Biochemist: The target is a GATA-type domain-containing protein from Physalacriaceae: MTEYPSLFTDSEMQKWGLECGIGWEGLIRQICDELKGKDVAFTQIKEIFGKLRIYVGKADRETRRYLEDMEKKSGKVCEKCGRTGDLAVSNGWLFATCEECAKERGREFRWLEDVQKEQSR

The starting minibinder is: GEVTVRPFPGENSIFVMITPGEGEEARREMRRIMRRIVRRVRRLRDELGLPDLEIEVDRHEDEAQMRVEDRSGRRRARRALRRILRIVRRYQ

Backbone model:
């Protein structure tokens, strides 16, 4: 965060920090590098339903589309360790995980894609 | 347009995902269905006096998601979750 001072000027963003797992820090740094030098500031960065959700103040359409794409991409990155992963469901929760981290939870899980294929209409 | 409603029940929670087919009409239908479900779930929570049922909702252009979680472990709350599951299944 100190490497990107213009992106982290918002007081609520400073107060709460990154509200997600450390496994997405590489992805977040990639986003910051892309936005560096633009007139954009984050107001909140958090996990919601297994994906990054990134809030900004003013931003042009191109920047908002980029952020939407990166939010989608986060579902393929393990939130815990940063390795390649996917969305999984377990015990009424949705989270982005690699297989190893999912197994470490000690609960049965199912890949969201697999469940969707079984329930396909 | 067409929408798909998928519940994912757990012991103390239910995750619900709604995805639209193609077109703006399907996206409007998705939003309408999620609003109806959320309203019914909130009404049920209020009527049963279960303030510890946490409801979280997130809406995107191509999906709507809700999670209802009971942190109390009480039998009344677990029964309410089963009722909520029946509400959601009426939209499948």
């Amino acid at each position: 965060m100190t490497e990107y001072p213009s992106l982290f000027t918002d007081s609520e963003m400073q107060k709460w920090g990154l509200e997600c797992g450390i496994g997405w820090e590489g992805l977040i740094r990639q986003i910051c590098d892309e936005l560096k030098g633009k007139d954009v500031a984050f107001t909140q960065i958090k996990e919601i339903f297994g994906k990054l959700r990134i809030y900004v103040g003013k931003a042009d359409r191109e920047t908002r589309r980029y952020l939407e794409d990166m939010e989608k991409k986060s579902g393929k990155v393990c939130e815990k360790c940063g390795r390649t992963g996917d969305l999984a469901v377990s015990n009424g929760w949705l989270f982005a995980t690699c297989e190893e981290c999912a197994k470490e939870r000690g609960r049965e899980f199912r890949w969201l894609e697999d469940v969707q294929k079984e329930q396909s209409r | 347009g067409e929408v798909t409603v998928r519940p994912f029940p757990g012991e103390n929670s239910i995750f619900v995902m709604i995805t639209p087919g193609e077109g703006e009409e399907a996206r409007r239908e998705m939003r309408r269905i999620m609003r109806r479900i959320v309203r019914r779930v909130r009404r049920l929570r209020d009527e049963l006096g279960l303030p510890d049922l946490e409801i979280e909702v997130d809406r995107h252009e191509d999906e709507a998601q809700m999670r209802v979680e009971d942190r109390s472990g009480r039998r009344r709350a677990r029964r309410a979750l089963r009722r909520i599951l029946r509400i959601v299944r009426r939209y499948q």

Structural biologist: All structures and binding effects here are computed estimates, untested by experiment.

Biochemist: Binder His60 hydrogen-bonds to and rests against target Arg53. Is H60R likely to reinforce the interaction?

Structural biologist: Yes, reinforcement is predicted, making this the running best. Arg60 lies against target Lys51, hydrogen-bonds to the Leu52 backbone and forms a salt bridge with Glu71. Binder Arg59 and Asp62 also engage target Arg53 and Lys72, respectively. These gains probably outweigh having Arg53's positive charge nearby and losing contacts elsewhere.

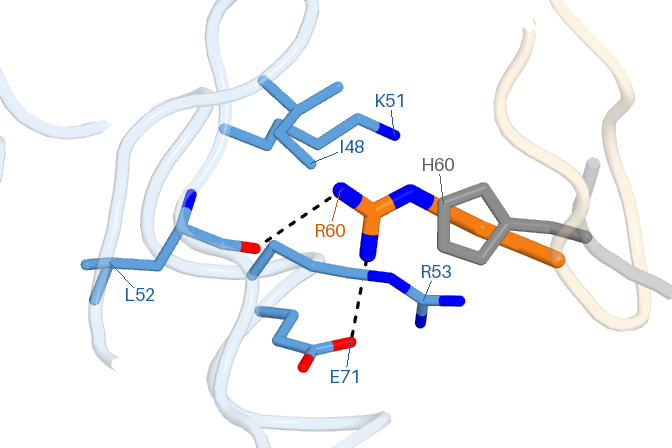
H60R, with the old side chain gray, the new one orange, and target Lys51, Leu52, Arg53 and Glu71 blue. Dashes in these pictures mark polar contacts in a single prediction; the text goes by what most predictions agree on, which may be fewer bonds.

Biochemist: Phe15, on the binder's second strand, touches target Phe49, Gly92 and Leu94. Does F15T make a stronger binder or a weaker one?

Structural biologist: A stronger one, by prediction, so it carries forward. Thr15 still meets Phe49 and hydrogen-bonds to the Gly92 backbone, suggesting that a small polar group suits this spot.

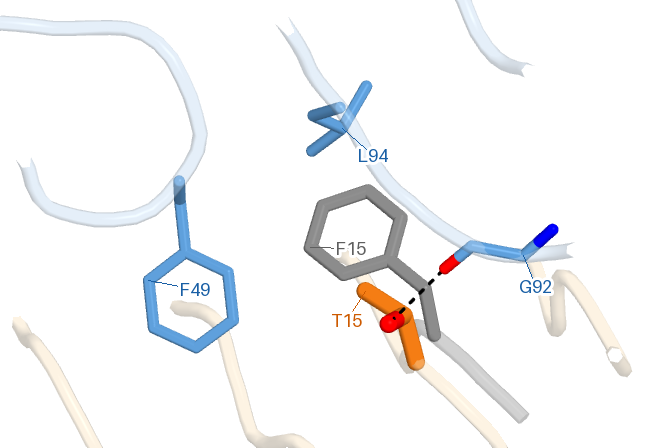
F15T beside target Phe49, Gly92 and Leu94.

Biochemist: Arg67, on the binder's fourth strand, lies against target Phe49 and Trp93. Is R67D worth making?

Structural biologist: Probably not; binding is predicted to fall sharply. This candidate cannot be placed reliably on the target. A short acid may be unable to cover those aromatic rings.

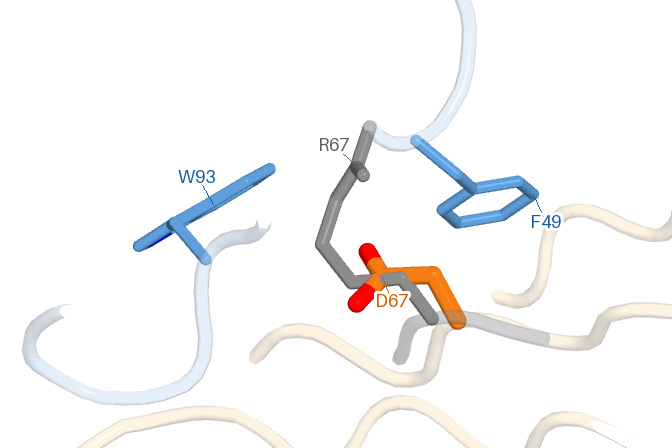
R67D with target Phe49 and Trp93.

Biochemist: Might R67F, replacing that same arginine beside the two rings, be expected to bind more poorly than the running best?

Structural biologist: Yes, far poorer binding is expected, so Arg67 stays. Phe67 touches both rings, and although binder Arg6 and Met17 lose interactions, the contacts don't explain so large a drop.

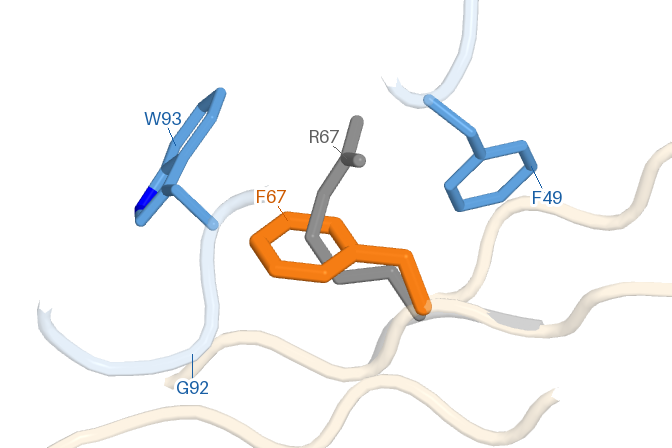
R67F near target Phe49, Gly92 and Trp93.

Biochemist: Binder Gln65 also leans on target Phe49. Can you tell me whether Q65R damages the interface?

Structural biologist: Yes, modelled binding suffers, and the substitution is dropped. Arg65 keeps that contact but approaches target Lys51, which may repel it. Binder Arg59 and Arg60 also lose hydrogen bonds.

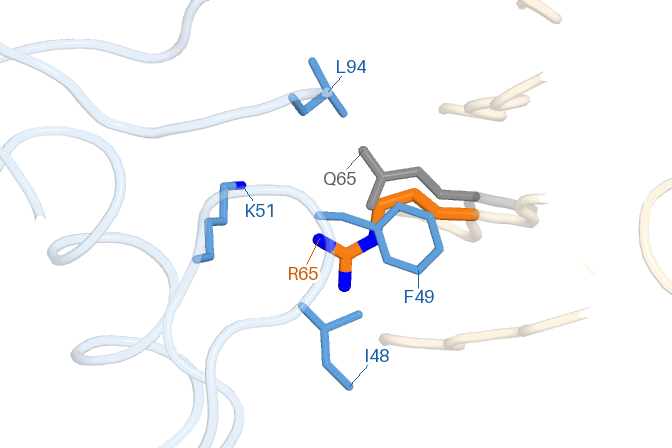
Q65R beside target Phe49 and Lys51.

Biochemist: Asp58, on the binder's third strand, touches target Ile48 and Phe49 and forms a salt bridge with Arg53. Is D58E likely to strengthen the interaction?

Structural biologist: No, it is predicted to undermine it, so Asp58 remains. Glu58 keeps the same partners, but binder Arg59 loses its backbone bond to Arg53, and binder Met17 leaves target Leu112. The extra length may nudge the binder out of position.

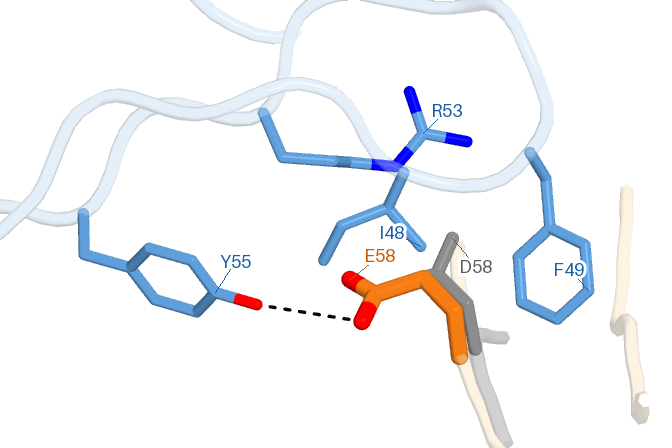
D58E among target Ile48, Phe49 and Arg53.

Biochemist: Ser13, on the binder's second strand, only grazes target Asn91 and Trp93. Which describes the S13V candidate, stronger or weaker?

Structural biologist: Stronger, as computed, and it becomes the running best. Val13 settles against target Gly92 and Trp93, probably offering the ring a better nonpolar surface. Binder Glu56 also pairs with target Lys46.

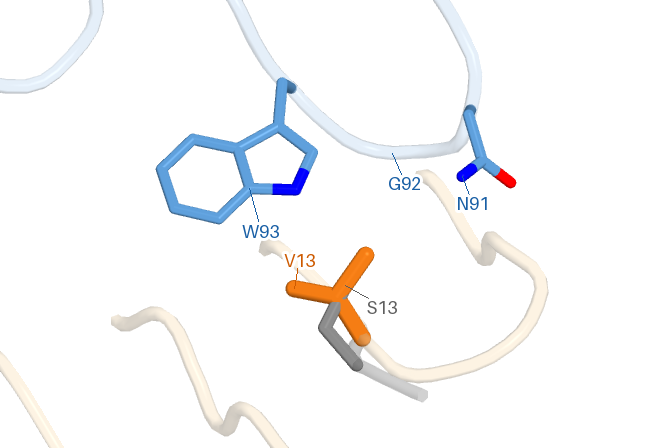
S13V with target Asn91, Gly92 and Trp93.

Biochemist: Back at binder Gln65, against target Phe49, is Q65N worth it?

Structural biologist: Probably, yes. A gain is predicted, and it is kept. Asn65 retains Phe49, while binder Arg60 gains a hydrogen bond to the backbone of target Ile48. A shorter neutral side chain may fit more comfortably here.

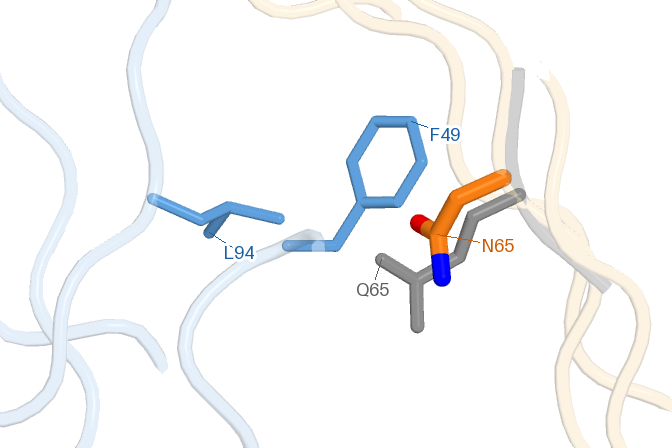
Q65N near target Phe49 and Leu94.

Biochemist: Glu11, in a binder loop, hydrogen-bonds through its backbone to target Asn91. Might E11D bind more poorly?

Structural biologist: No, similar binding is expected, so Glu11 stays. Asp11 adds contact with Asn91 and keeps the backbone bond, which presumably tolerates either side chain.

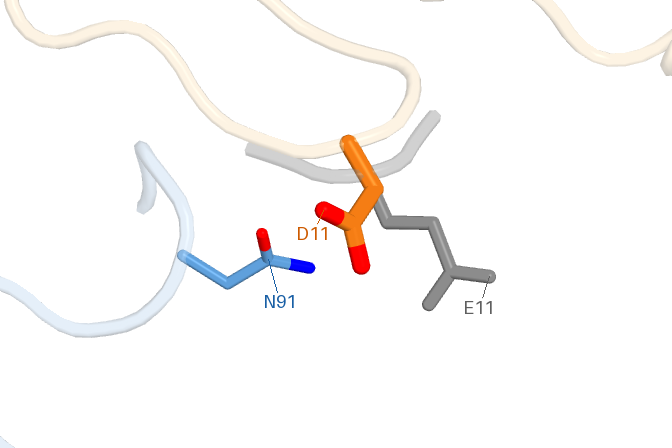
E11D beside target Asn91.

Biochemist: Phe8, on the binder's first strand, nestles against target Val89, Leu112 and Val115. Does F8M damage the interface?

Structural biologist: No, predicted binding holds, though the running best keeps Phe8. Met8 touches target Val89 and Leu94, apparently trading one set of hydrophobic contacts for another.

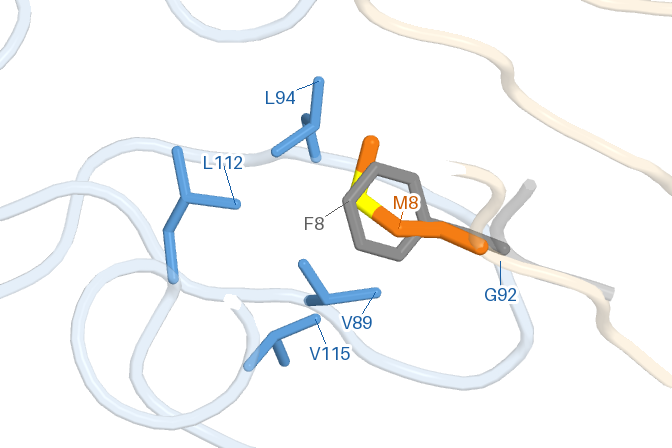
F8M among target Val89, Leu94, Leu112 and Val115.

Biochemist: Glu63, on the binder's fourth strand, forms a salt bridge with target Lys51. Is E63D likely to reinforce binding?

Structural biologist: No, it is expected to leave binding as is, and isn't adopted. Asp63 makes the same bridge, so either acid seems to reach.

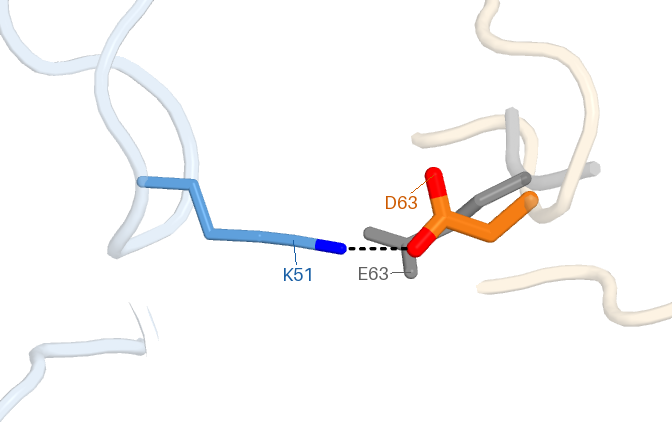
E63D with target Lys51.

Biochemist: Arg6, on the binder's first strand, rests on target Gln119. Is the R6Y candidate stronger or weaker than the running best?

Structural biologist: Stronger in the predictions, so it takes over. Tyr6 lies along both Gln116 and Gln119 of a target helix, and binder Phe8 gains contact with target Leu94. Reaching both glutamines, or shedding the charge, may help.

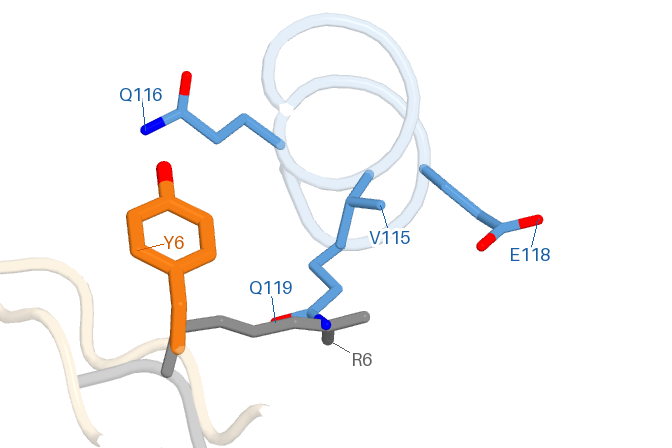
R6Y beside target Gln116 and Gln119.

Biochemist: Asp62, in a binder loop, pairs with target Lys72. Is D62E worthwhile?

Structural biologist: Not for binding; no change is expected, and Asp62 stays. Glu62 has no consistent target partner, suggesting that this salt bridge contributes little.

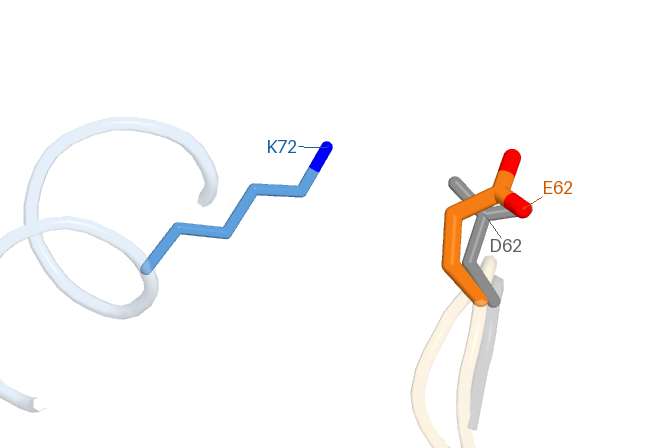
D62E near target Lys72.

Biochemist: The binder's loop residue Gly10 just brushes target Asn91 and Gly92. Might G10S weaken binding?

Structural biologist: No, computed binding is similar, so Gly10 remains. Ser10 meets Asn91 and hydrogen-bonds to its backbone, but binder Glu11 loses its own bond there, perhaps cancelling the gain.

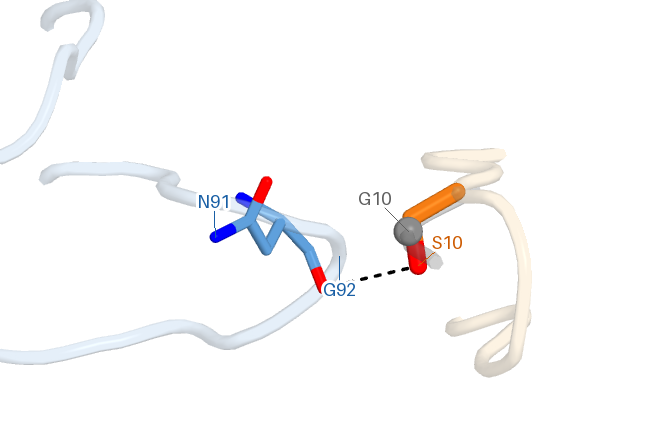
G10S with target Asn91 and Gly92.

Biochemist: With Tyr6 now in the binder, Glu11 still makes its backbone bond to target Asn91. Does E11D harm this interface?

Structural biologist: No, binding is predicted to hold, leaving the running best unchanged. Asp11 adds a hydrogen bond to Asn91 and a salt bridge to target Arg107, while binder Asp62 loses target Lys72. Extra polar contacts here seem to bring little net benefit.

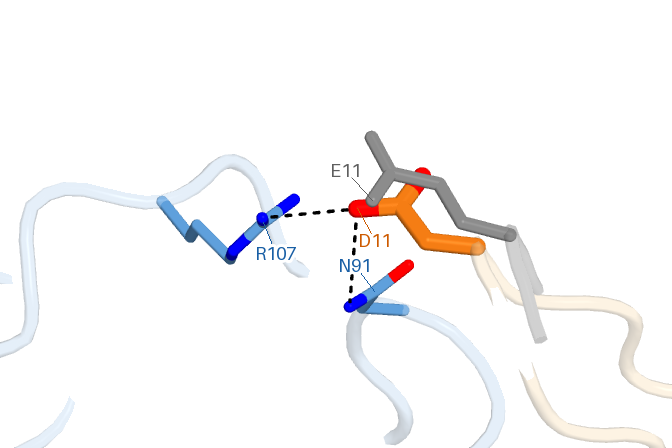
E11D beside target Asn91 and Arg107.

Biochemist: Binder Thr15 touches target Phe49 and hydrogen-bonds to the Gly92 backbone. Is T15Y likely to reinforce the interaction?

Structural biologist: No, weakening is predicted, so Thr15 stays. Tyr15 contacts target Phe49, Gly92 and Leu94, as phenylalanine does, and likewise lacks the hydrogen bond. Its bulk may also explain why binder Phe8 and Val13 lose contacts.

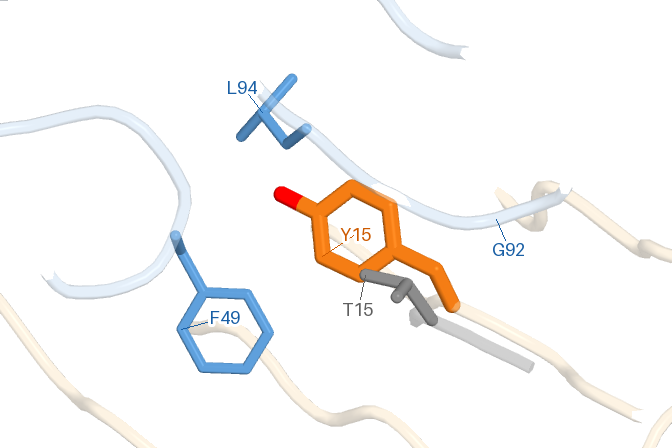
T15Y among target Phe49, Gly92 and Leu94.

Biochemist: Binder Arg60 touches target Lys51 and Arg53, bonds to the Leu52 backbone and pairs with Glu71. Does R60K make a stronger binder or a weaker one?

Structural biologist: Neither; modelled binding is equivalent, and Arg60 is retained. Lys60 loses the Leu52 bond but keeps the Glu71 salt bridge, suggesting that a long, positively charged side chain is what matters.

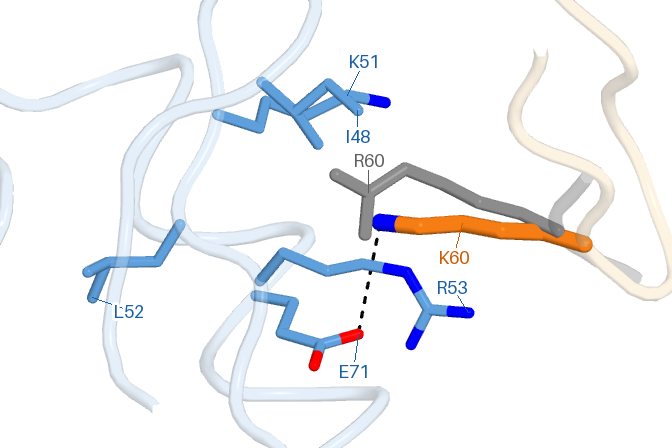
R60K with target Lys51, Leu52, Arg53 and Glu71.

Biochemist: Binder Tyr6 lies along target Gln116 and Gln119. Is Y6N worth making?

Structural biologist: Not for binding, where no change is expected, so Tyr6 stays. Asn6 hydrogen-bonds to both glutamines, which apparently serves as well as covering them with a ring.

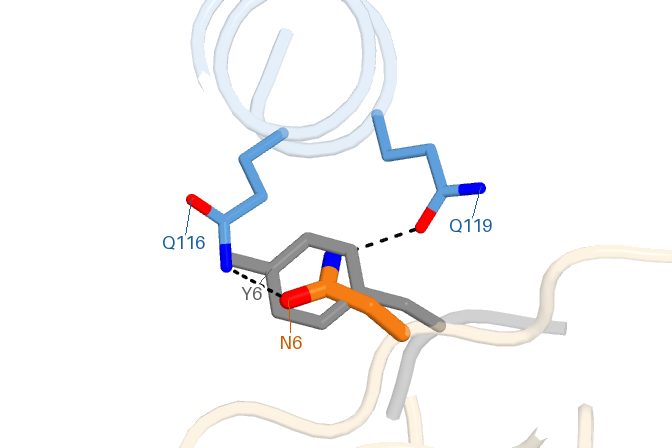
Y6N near target Gln116 and Gln119.

Biochemist: Which candidate is best overall?

Structural biologist: The one carrying R6Y/S13V/F15T/H60R/Q65N, predicted to bind far better than the start: GEVTVYPFPGENVITVMITPGEGEEARREMRRIMRRIVRRVRRLRDELGLPDLEIEVDRREDEANMRVEDRSGRRRARRALRRILRIVRRYQ

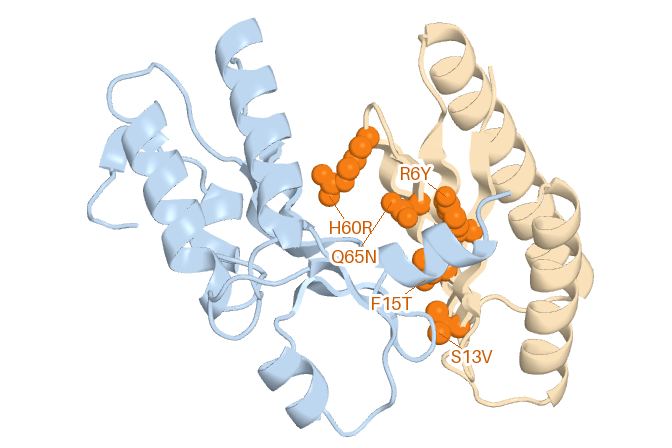
The final complex, with the target pale blue, the binder pale orange and side chains that differ from the start as orange spheres.

Biochemist: What does this target want from a binder?

Structural biologist: The predictions favor a sheet fitted closely around target Phe49 and Trp93. On the binder, that means arginine at 67, a small nonpolar valine at 13, a hydrogen-bonding threonine at 15 and a short, neutral asparagine at 65. Alongside, they favor aspartate at 58 for target Arg53, and arginine or lysine at 60 for target Glu71.

Binder position 6 does well with tyrosine or asparagine against the target's glutamines, and position 8 accepts phenylalanine or methionine on the hydrophobic patch around target Val89. Either acid serves at binder positions 11, 62 and 63, and glycine or serine at 10.

The predictions argue against aromatic bulk at 15, arginine at 65, a longer acid at 58 and, above all, exchanging binder Arg67 for aspartate or phenylalanine.